The binder covered a mixed surface on the RES domain-containing protein from Bacillales: one face of a helix, neighbouring strands bearing aromatic and aliphatic side chains, and the loops around them. All structures and binding outcomes here were computational predictions, and none was measured.

Target sequence: MRQIVYRGVEYGEGLRVVKAQKYERAERRHFTNGASAKAVFGAGVYLVSNPEIAAQYAICHAETNGEKAVVLSQQLHLQGLVCLDERYGENELRIDALRAAFSEEELEQRQNGMGYEEWLQWTGDKVRAYLIACGYRGIRYRISPELTYYICYEPDVQIEEIAILSVLDVSPFKIE

Starting minibinder, 73 residues: GYEELEKRVKKLEEKVKKPHLSVPEIMVILIGLDQVLKDLKEEAKEPTEESERVFNYIWKVIHKVKYEKYVEL

Predicted complex (target, then binder):
């Protein structure tokens, strides 16, 4: 079973990805201001069901680089995705993943040595490892009726038919 | 003017100030901002100084979410 999903990127990246039919990285995205994405579910390709949310991200990436933005569409194979929702979500998964590998004492010691953002990144790596060990290929996270959030750990086999949905001019949005 | 839209943005901006936000909380905020963008686009038939100011305010908050909260996408 497949579903059309969306990802916003800067124009140059978009052209390269469409030509290769393969995303260039499955690791944390870095922004031009030197910051890194949290990737709270670990390294992977992150996608959304809503093209307008993807457009917000595309514009933000291009605004920083002074380039055009693109929204990419693709077919995502839904096989092997763990389903998260309001009842079993980010926090519940993190707890289960950490308890599978560490005692509460070990977790407390590690958390005391980290800032909140470092902790989220570290635990995201553990969530990814846990899910892969359980045989999952990623996550399907139902945020609302309008938005499902997807994370792919095996993007080369999970994602196909990558195409440019829209090209956005950043100029109207750079006024601030 | 656009006082109702600005109040909606301000309410969402207050949520962004929270130091610890889950992915669902961040995405609900982004959806809310997208809805305000849509409503502004429908009310603002032509660009004016005021509609552009509100537009820029919305994008300033979106930018804060993405860069200060480091949301992956």
């Amino acid at each position: 079973m497949r579903q059309i999903v969306y990802r916003g990127v800067e124009y140059g990246e978009g052209l390269r990805v469409v030509k290769a039919q393969k995303y260039e990285r499955a690791e944390r995205r870095h922004f031009t201001n030197g910051a890194s994405a949290k990737a709270v579910f670990g390294a992977g390709v992150y996608l959304v069901s809503n093209p307008e949310i993807a457009a917000q991200y595309a514009i933000c990436h291009a605004e920083t680089n002074g380039e055009k933005a693109v929204v990419l569409s693709q077919q995502l194979h839904l096989q092997g995705l763990v389903c998260l929702d309001e009842r079993y979500g980010e926090n519940e998964l993190r707890i289960d993943a950490l308890r599978a590998a560490f005692s509460e004492e070990e977790l407390e010691q590690r958390q005391n040595g980290m800032g909140y953002e470092e902790w989220l990144q570290w635990t995201g790596d553990k969530v990814r490892a846990y899910l892969i060990a359980c045989g999952y290929r990623g996550i399907r996270y139902r945020i609302s009726p309008e938005l499902t959030y997807y994370i792919c750990y095996e993007p080369d086999v999970q994602i196909e038919e990558i195409a440019i949905l829209s090209v956005l001019d950043v100029s109207p949005f750079k006024i601030e | 003017g656009y006082e109702e839209l600005e109040k909606r943005v301000k309410k969402l901006e207050e949520k962004v100030k929270k130091p610890h936000l889950s992915v669902p909380e961040i995405m609900v905020i982004l959806i809310g901002l997208d809805q305000v963008l849509k409503d502004l686009k429908e009310e603002a038939k032509e660009p004016t100084e005021e509609s552009e100011r509100v537009f820029n305010y919305i994008w300033k908050v979106i930018h804060k979410v993405k860069y200060e909260k480091y949301v992956e996408l």

In the starting model, the binder's second helix lay against target Ile143, Leu147 and Tyr149. Its third helix covered target Gln56, Tyr57 and Cys60, and its tail ran past target Lys38 to Tyr46. Each round edited the best design so far, called the parent sequence.

The first round concerned V23Y, P24I and L30Y. Together they were predicted to hurt binding. At the start of the binder's second helix, Val23 had touched target Glu90 and Tyr149, and Pro24 had rested on target Tyr141 and Ile143. Further along, binder Leu30 had met target Tyr57. The variant could not be placed reliably. Crowding by the larger rings was a possible cause, but no single edit could be blamed.

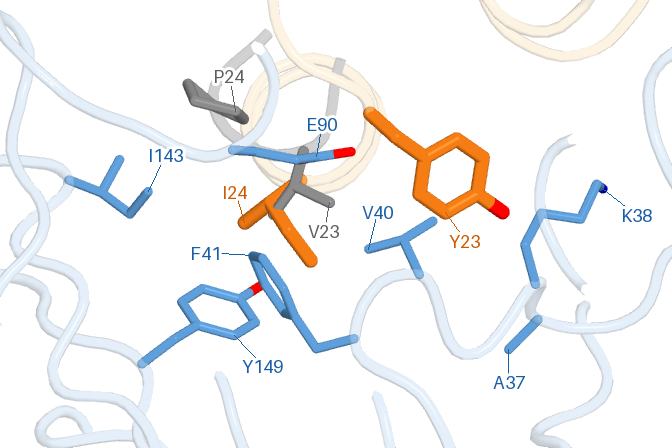
V23Y and P24I near target Glu90, Ile143 and Tyr149, with old side chains in gray, new ones in orange and target residues in blue. In every panel, a dashed line is a polar contact in that particular model; the description keeps to bonds found in a majority of the models.

Predicted binding strength for the L73V variant seemed lower than for the parent sequence. The binder's terminal Leu73 had nestled among target Tyr46, Leu47, Val48 and Tyr57. Valine is also hydrophobic but is shorter, so it may have failed to fill this site. No dependable pose emerged to confirm that.

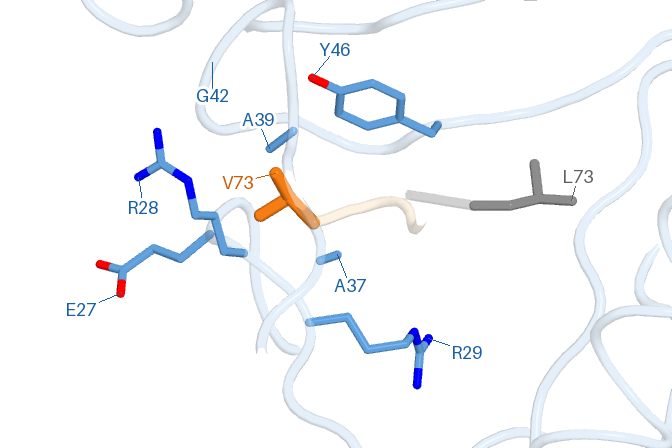
L73V laid onto the parent's pose, with target Arg29, Ala37, Ala39 and Tyr46.

For K69Y, the computed affinity marked a decline from the parent sequence. Binder Lys69, at the end of the third helix, had hydrogen-bonded to target Lys38 through its backbone. Tyrosine could in principle do the same, and the variant's placement was uncertain, so the contacts left the loss unexplained.

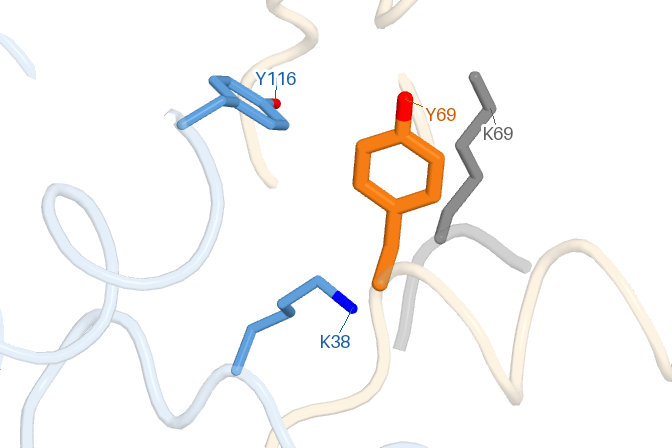
K69Y beside target Lys38 and Tyr116.

In the mutant carrying P19F, W59H and L73E, modelled binding was diminished. Binder Pro19, in a loop, had only grazed target Tyr116, whereas Trp59 on the third helix had spread across target Gln56, Ile59, Cys60 and Phe173. Histidine offered less surface there, and glutamate brought a charge to the hydrophobic site of binder Leu73. Either could have mattered, but the edits came together and gave no trustworthy pose.

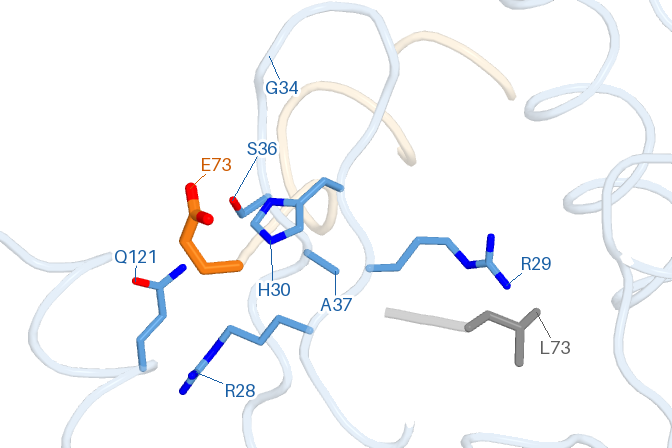
L73E superimposed on the parent's pose, with target Arg28, Arg29 and Ala37.

With K66I included, the binder was expected to outbind the parent sequence by a wide margin. Lys66, on the binder's third helix, had leaned on target Tyr57 and Cys60. Isoleucine kept both and added target Phe31 and Gln56, suggesting that a branched, uncharged side chain suited this largely nonpolar patch. Elsewhere, binder Leu30 gained packing against target Gln56, while binder Lys38 lost its salt bridge to target Glu52. K66I was carried forward.

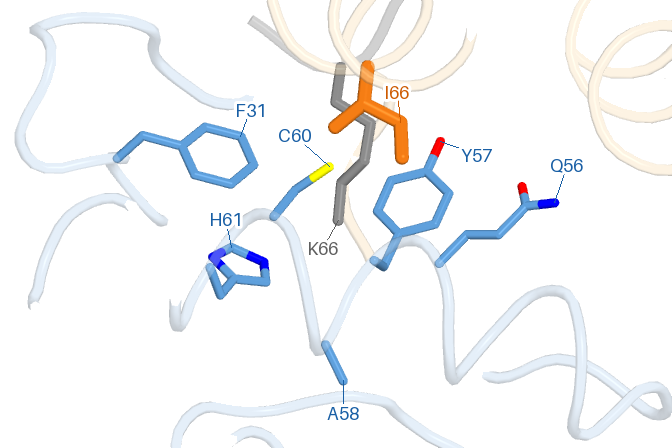
K66I among target Phe31, Gln56, Tyr57 and Cys60.

The next round turned to I66Y. It was predicted to hurt binding badly. Tyrosine formed a hydrogen bond to target Gln56 but gave up target Phe31. Binder Met27 and Leu30 also came away from target Tyr57, and binder Leu73 from target Val48. The bulky ring probably disturbed more packing than its hydrogen bond could repay, and isoleucine stayed.

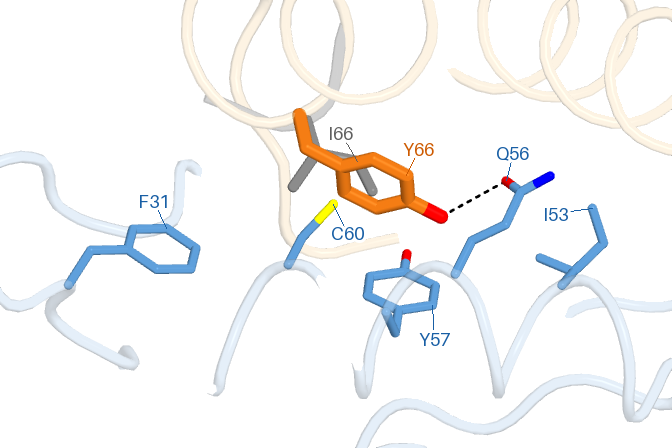
I66Y with target Phe31, Gln56, Tyr57 and Cys60.

Modelled binding strength for the Y70G variant appeared higher than for the parent sequence. Tyr70, in the binder's tail, had lain against target Phe31, Ser36, Ala37 and Tyr57. Glycine shed that packing but retained the backbone hydrogen bond with target Lys38. Binder Glu72 now touched target Arg29 and hydrogen-bonded to its backbone, although binder Phe55 left target Pro172. Glycine's conformational freedom may have let the tail settle more comfortably. Y70G joined the parent sequence.

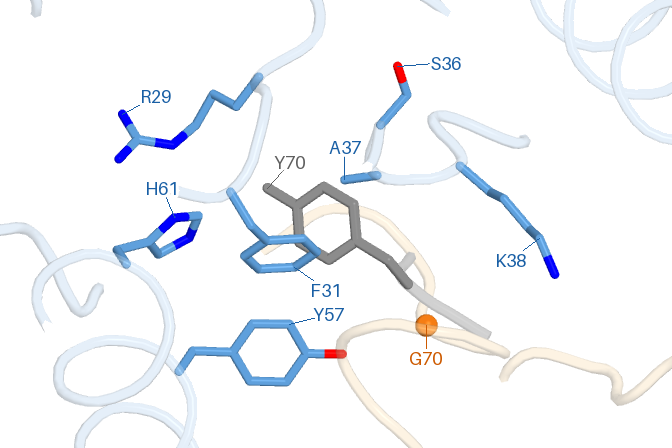
Y70G near target Arg29, Phe31, Ala37 and Lys38.

The affinity estimate for M27K showed a steep decline from the parent sequence. Met27, on the binder's second helix, had contacted target Tyr57, Leu147 and Tyr149. Lysine touched target Ile143 and Leu147 but neither tyrosine. Binder Tyr67 also lost its hydrogen bond to target Glu63, and binder Glu72 its hold on target Arg29. The likely cost was placing a charge on a hydrophobic surface, and methionine was kept.

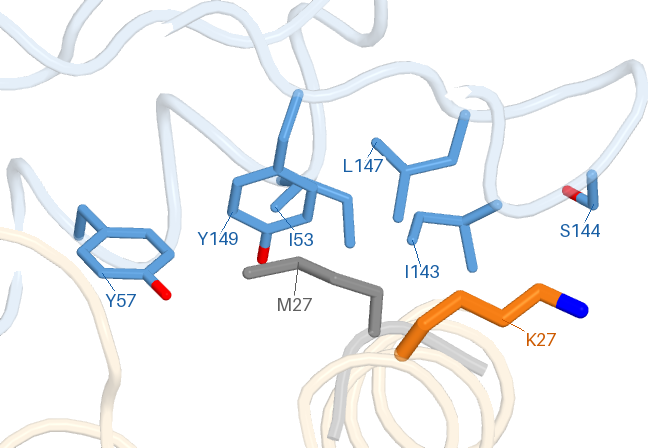
M27K among target Tyr57, Ile143, Leu147 and Tyr149.

The next mutant combined E52F, Y67T and V71E; predicted binding was diminished. On the binder's third helix, Glu52 had only brushed the target, and phenylalanine found no lasting contact. Binder Tyr67 had covered target Phe31, Asn33 and Cys60, with hydrogen bonds to the Cys60 backbone and to target Glu63. Threonine kept none of this. In the tail, the new Glu71 bonded to the backbone of target Ala39 and Val40, but binder Gly70 and Glu72 lost their backbone pairing with target Lys38. The losses plausibly outweighed the gains, though each edit's share remained unknown.

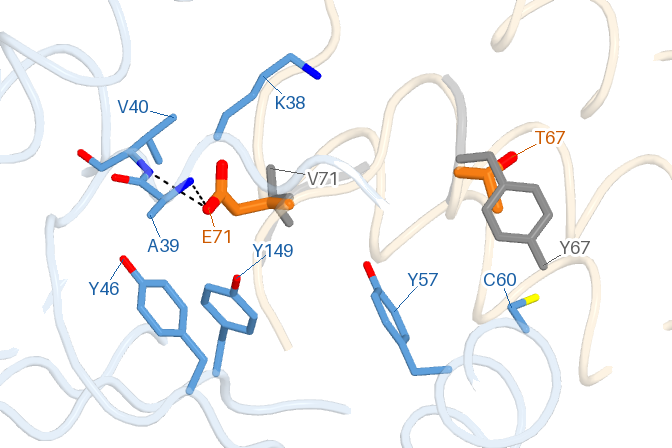
V71E and Y67T with target Lys38, Ala39, Val40 and Cys60.

With V71L in place, the binder was expected to track the parent sequence closely. Like valine, leucine at this tail position touched target Tyr149 and made a backbone hydrogen bond to target Tyr57. Binder Glu72 picked up a contact with target Arg28, but the larger side chain itself found no new partner. The edit was not kept.

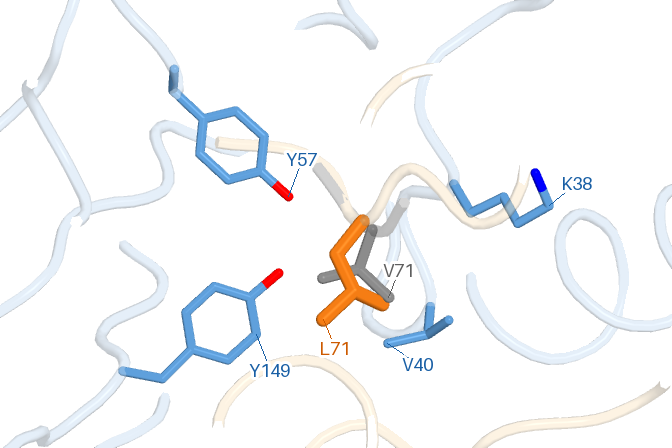
V71L beside target Tyr57 and Tyr149.

Next came I66F. It hurt binding in the prediction. Phenylalanine stayed on target Gln56, Tyr57 and Cys60 but missed target Phe31, as lysine and tyrosine had. Other contacts shifted both ways: binder Met27 gained target Ile143, for example, while binder Leu30 lost target Tyr57 and binder Ile31 lost target Ile53. Hydrophobicity alone therefore seemed insufficient at this position, and isoleucine's compact shape probably mattered too.

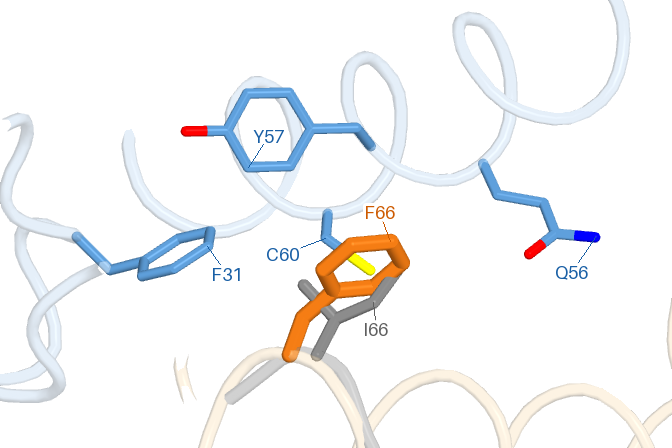
I66F against target Phe31, Gln56, Tyr57 and Cys60.

Computed binding strength for the L30D variant seemed level with the parent sequence. Leu30, on the binder's second helix, had rested against target Gln56 and Tyr57. Aspartate let go of Gln56 but stayed on Tyr57 and hydrogen-bonded to it, perhaps offsetting the lost nonpolar surface. Binder Met27 and Val71 gained some packing, while binder Leu73 lost target Tyr46. Leucine was retained.

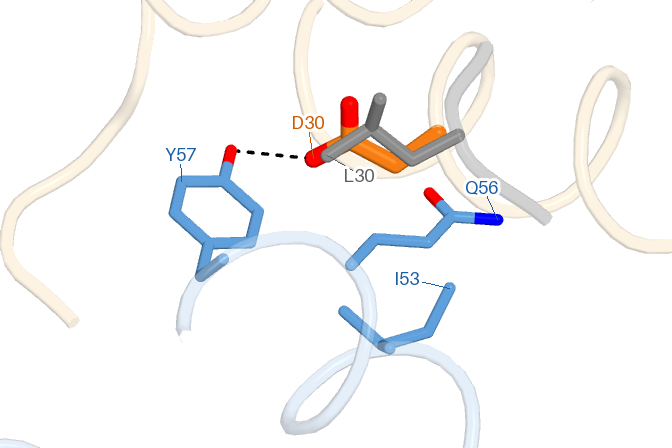
L30D near target Ile53, Gln56 and Tyr57.

In the mutant with V28L, I31Y and N56K, predicted binding was enhanced. On the binder's second helix, Leu28 settled against target Ile143, which valine had scarcely reached. Binder Tyr31 kept the contact with target Leu147 and exchanged target Ile53 for Glu146. On the third helix, Asn56 had touched target Phe173, whereas lysine only skimmed target Ile175. Binder Met27 shifted from target Leu147 to Ile53 and Ile143. Fuller coverage of the target's strands may have explained the gain, but no edit was tested alone. All three were carried forward.

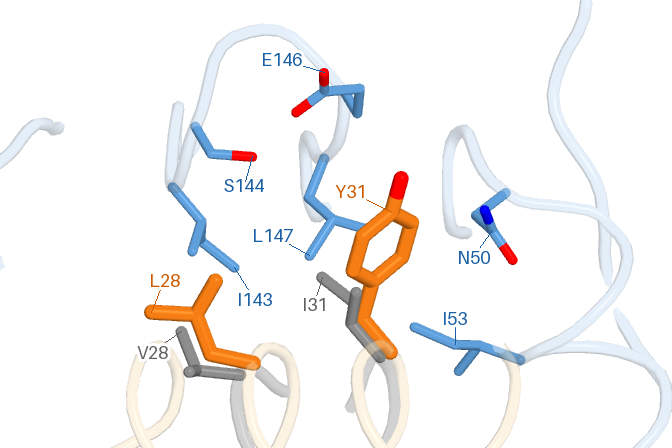
I31Y and V28L with target Ile53, Ile143, Glu146 and Leu147.

As long as K38R, E72K and L73R were included, the binder was expected to fall far short of the parent sequence. Binder Lys38, on the second helix, had formed a salt bridge with target Glu52 in this parent. In the tail, Glu72 had lain beside target Arg29, and Leu73 among target Tyr46, Leu47, Val48, Tyr57 and Tyr149. Positive charges near an arginine and in a hydrophobic site were plausible liabilities, but with no reliable model of the complex, the cause stayed uncertain.

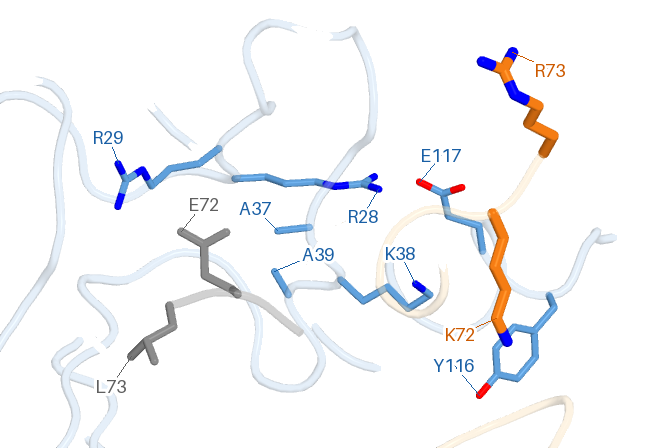
L73R and E72K laid onto the parent's pose, with target Arg28, Arg29 and Lys38.

For P24M, predicted affinity showed no real departure from the parent sequence. At the start of the binder's second helix, methionine kept proline's contacts with target Tyr141 and Ile143 and extended to target Glu86. Binder Met27 meanwhile lost target Ile53. The exchange appeared roughly even, and proline stayed.

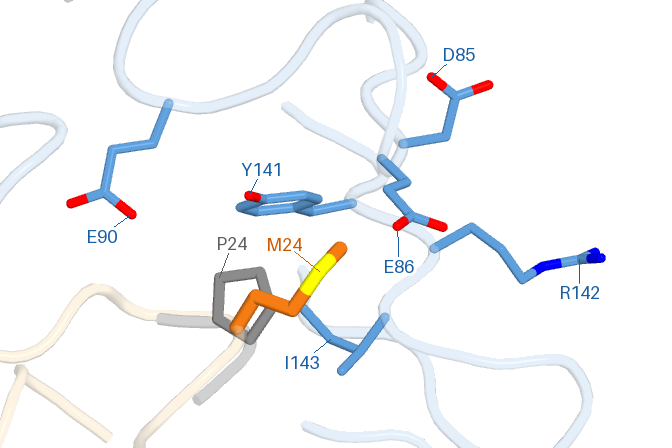
P24M beside target Glu86, Tyr141 and Ile143.

The best design overall carried V28L, I31Y, N56K, K66I and Y70G. It had a confidently modelled interface and was predicted to bind far better than the start.

Final sequence: GYEELEKRVKKLEEKVKKPHLSVPEIMLILYGLDQVLKDLKEEAKEPTEESERVFKYIWKVIHKVIYEKGVEL

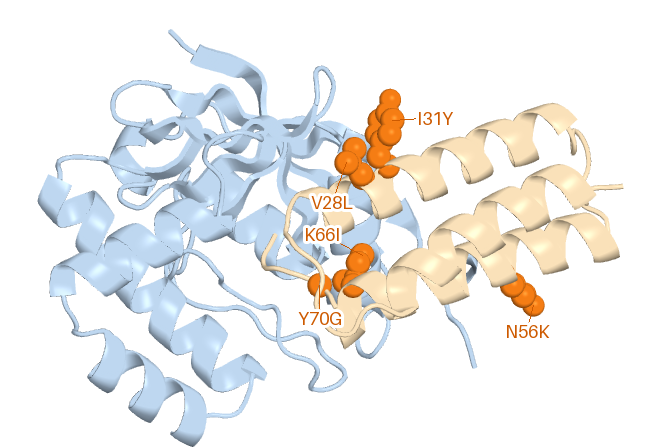
The whole final complex, with the target in pale blue, the binder in pale orange and side chains that differ from the start as orange spheres.

Taken together, the predictions favored a compact, branched hydrophobic residue at binder position 66, facing target Phe31, Gln56, Tyr57 and Cys60. Isoleucine there outperformed lysine and both aromatics tried. On the binder's second helix, they favored methionine over lysine at position 27, and Leu28 and Tyr31 against the target's strand region, although that pair was only tested together with Lys56. Binder positions 24, 30 and 71 tolerated methionine, aspartate and leucine, respectively, without benefit.

The binder's aromatic Trp59 and Tyr67 looked worth keeping, on the evidence of their contacts and of combined edits. In the tail, the predictions favored glycine at position 70, intact backbone pairing with target Lys38, and leucine at position 73 reaching target Tyr46, Leu47 and Val48. They argued against tyrosine at position 69, a shorter side chain at position 73 and, less directly, a charge of either sign in place of that terminal leucine.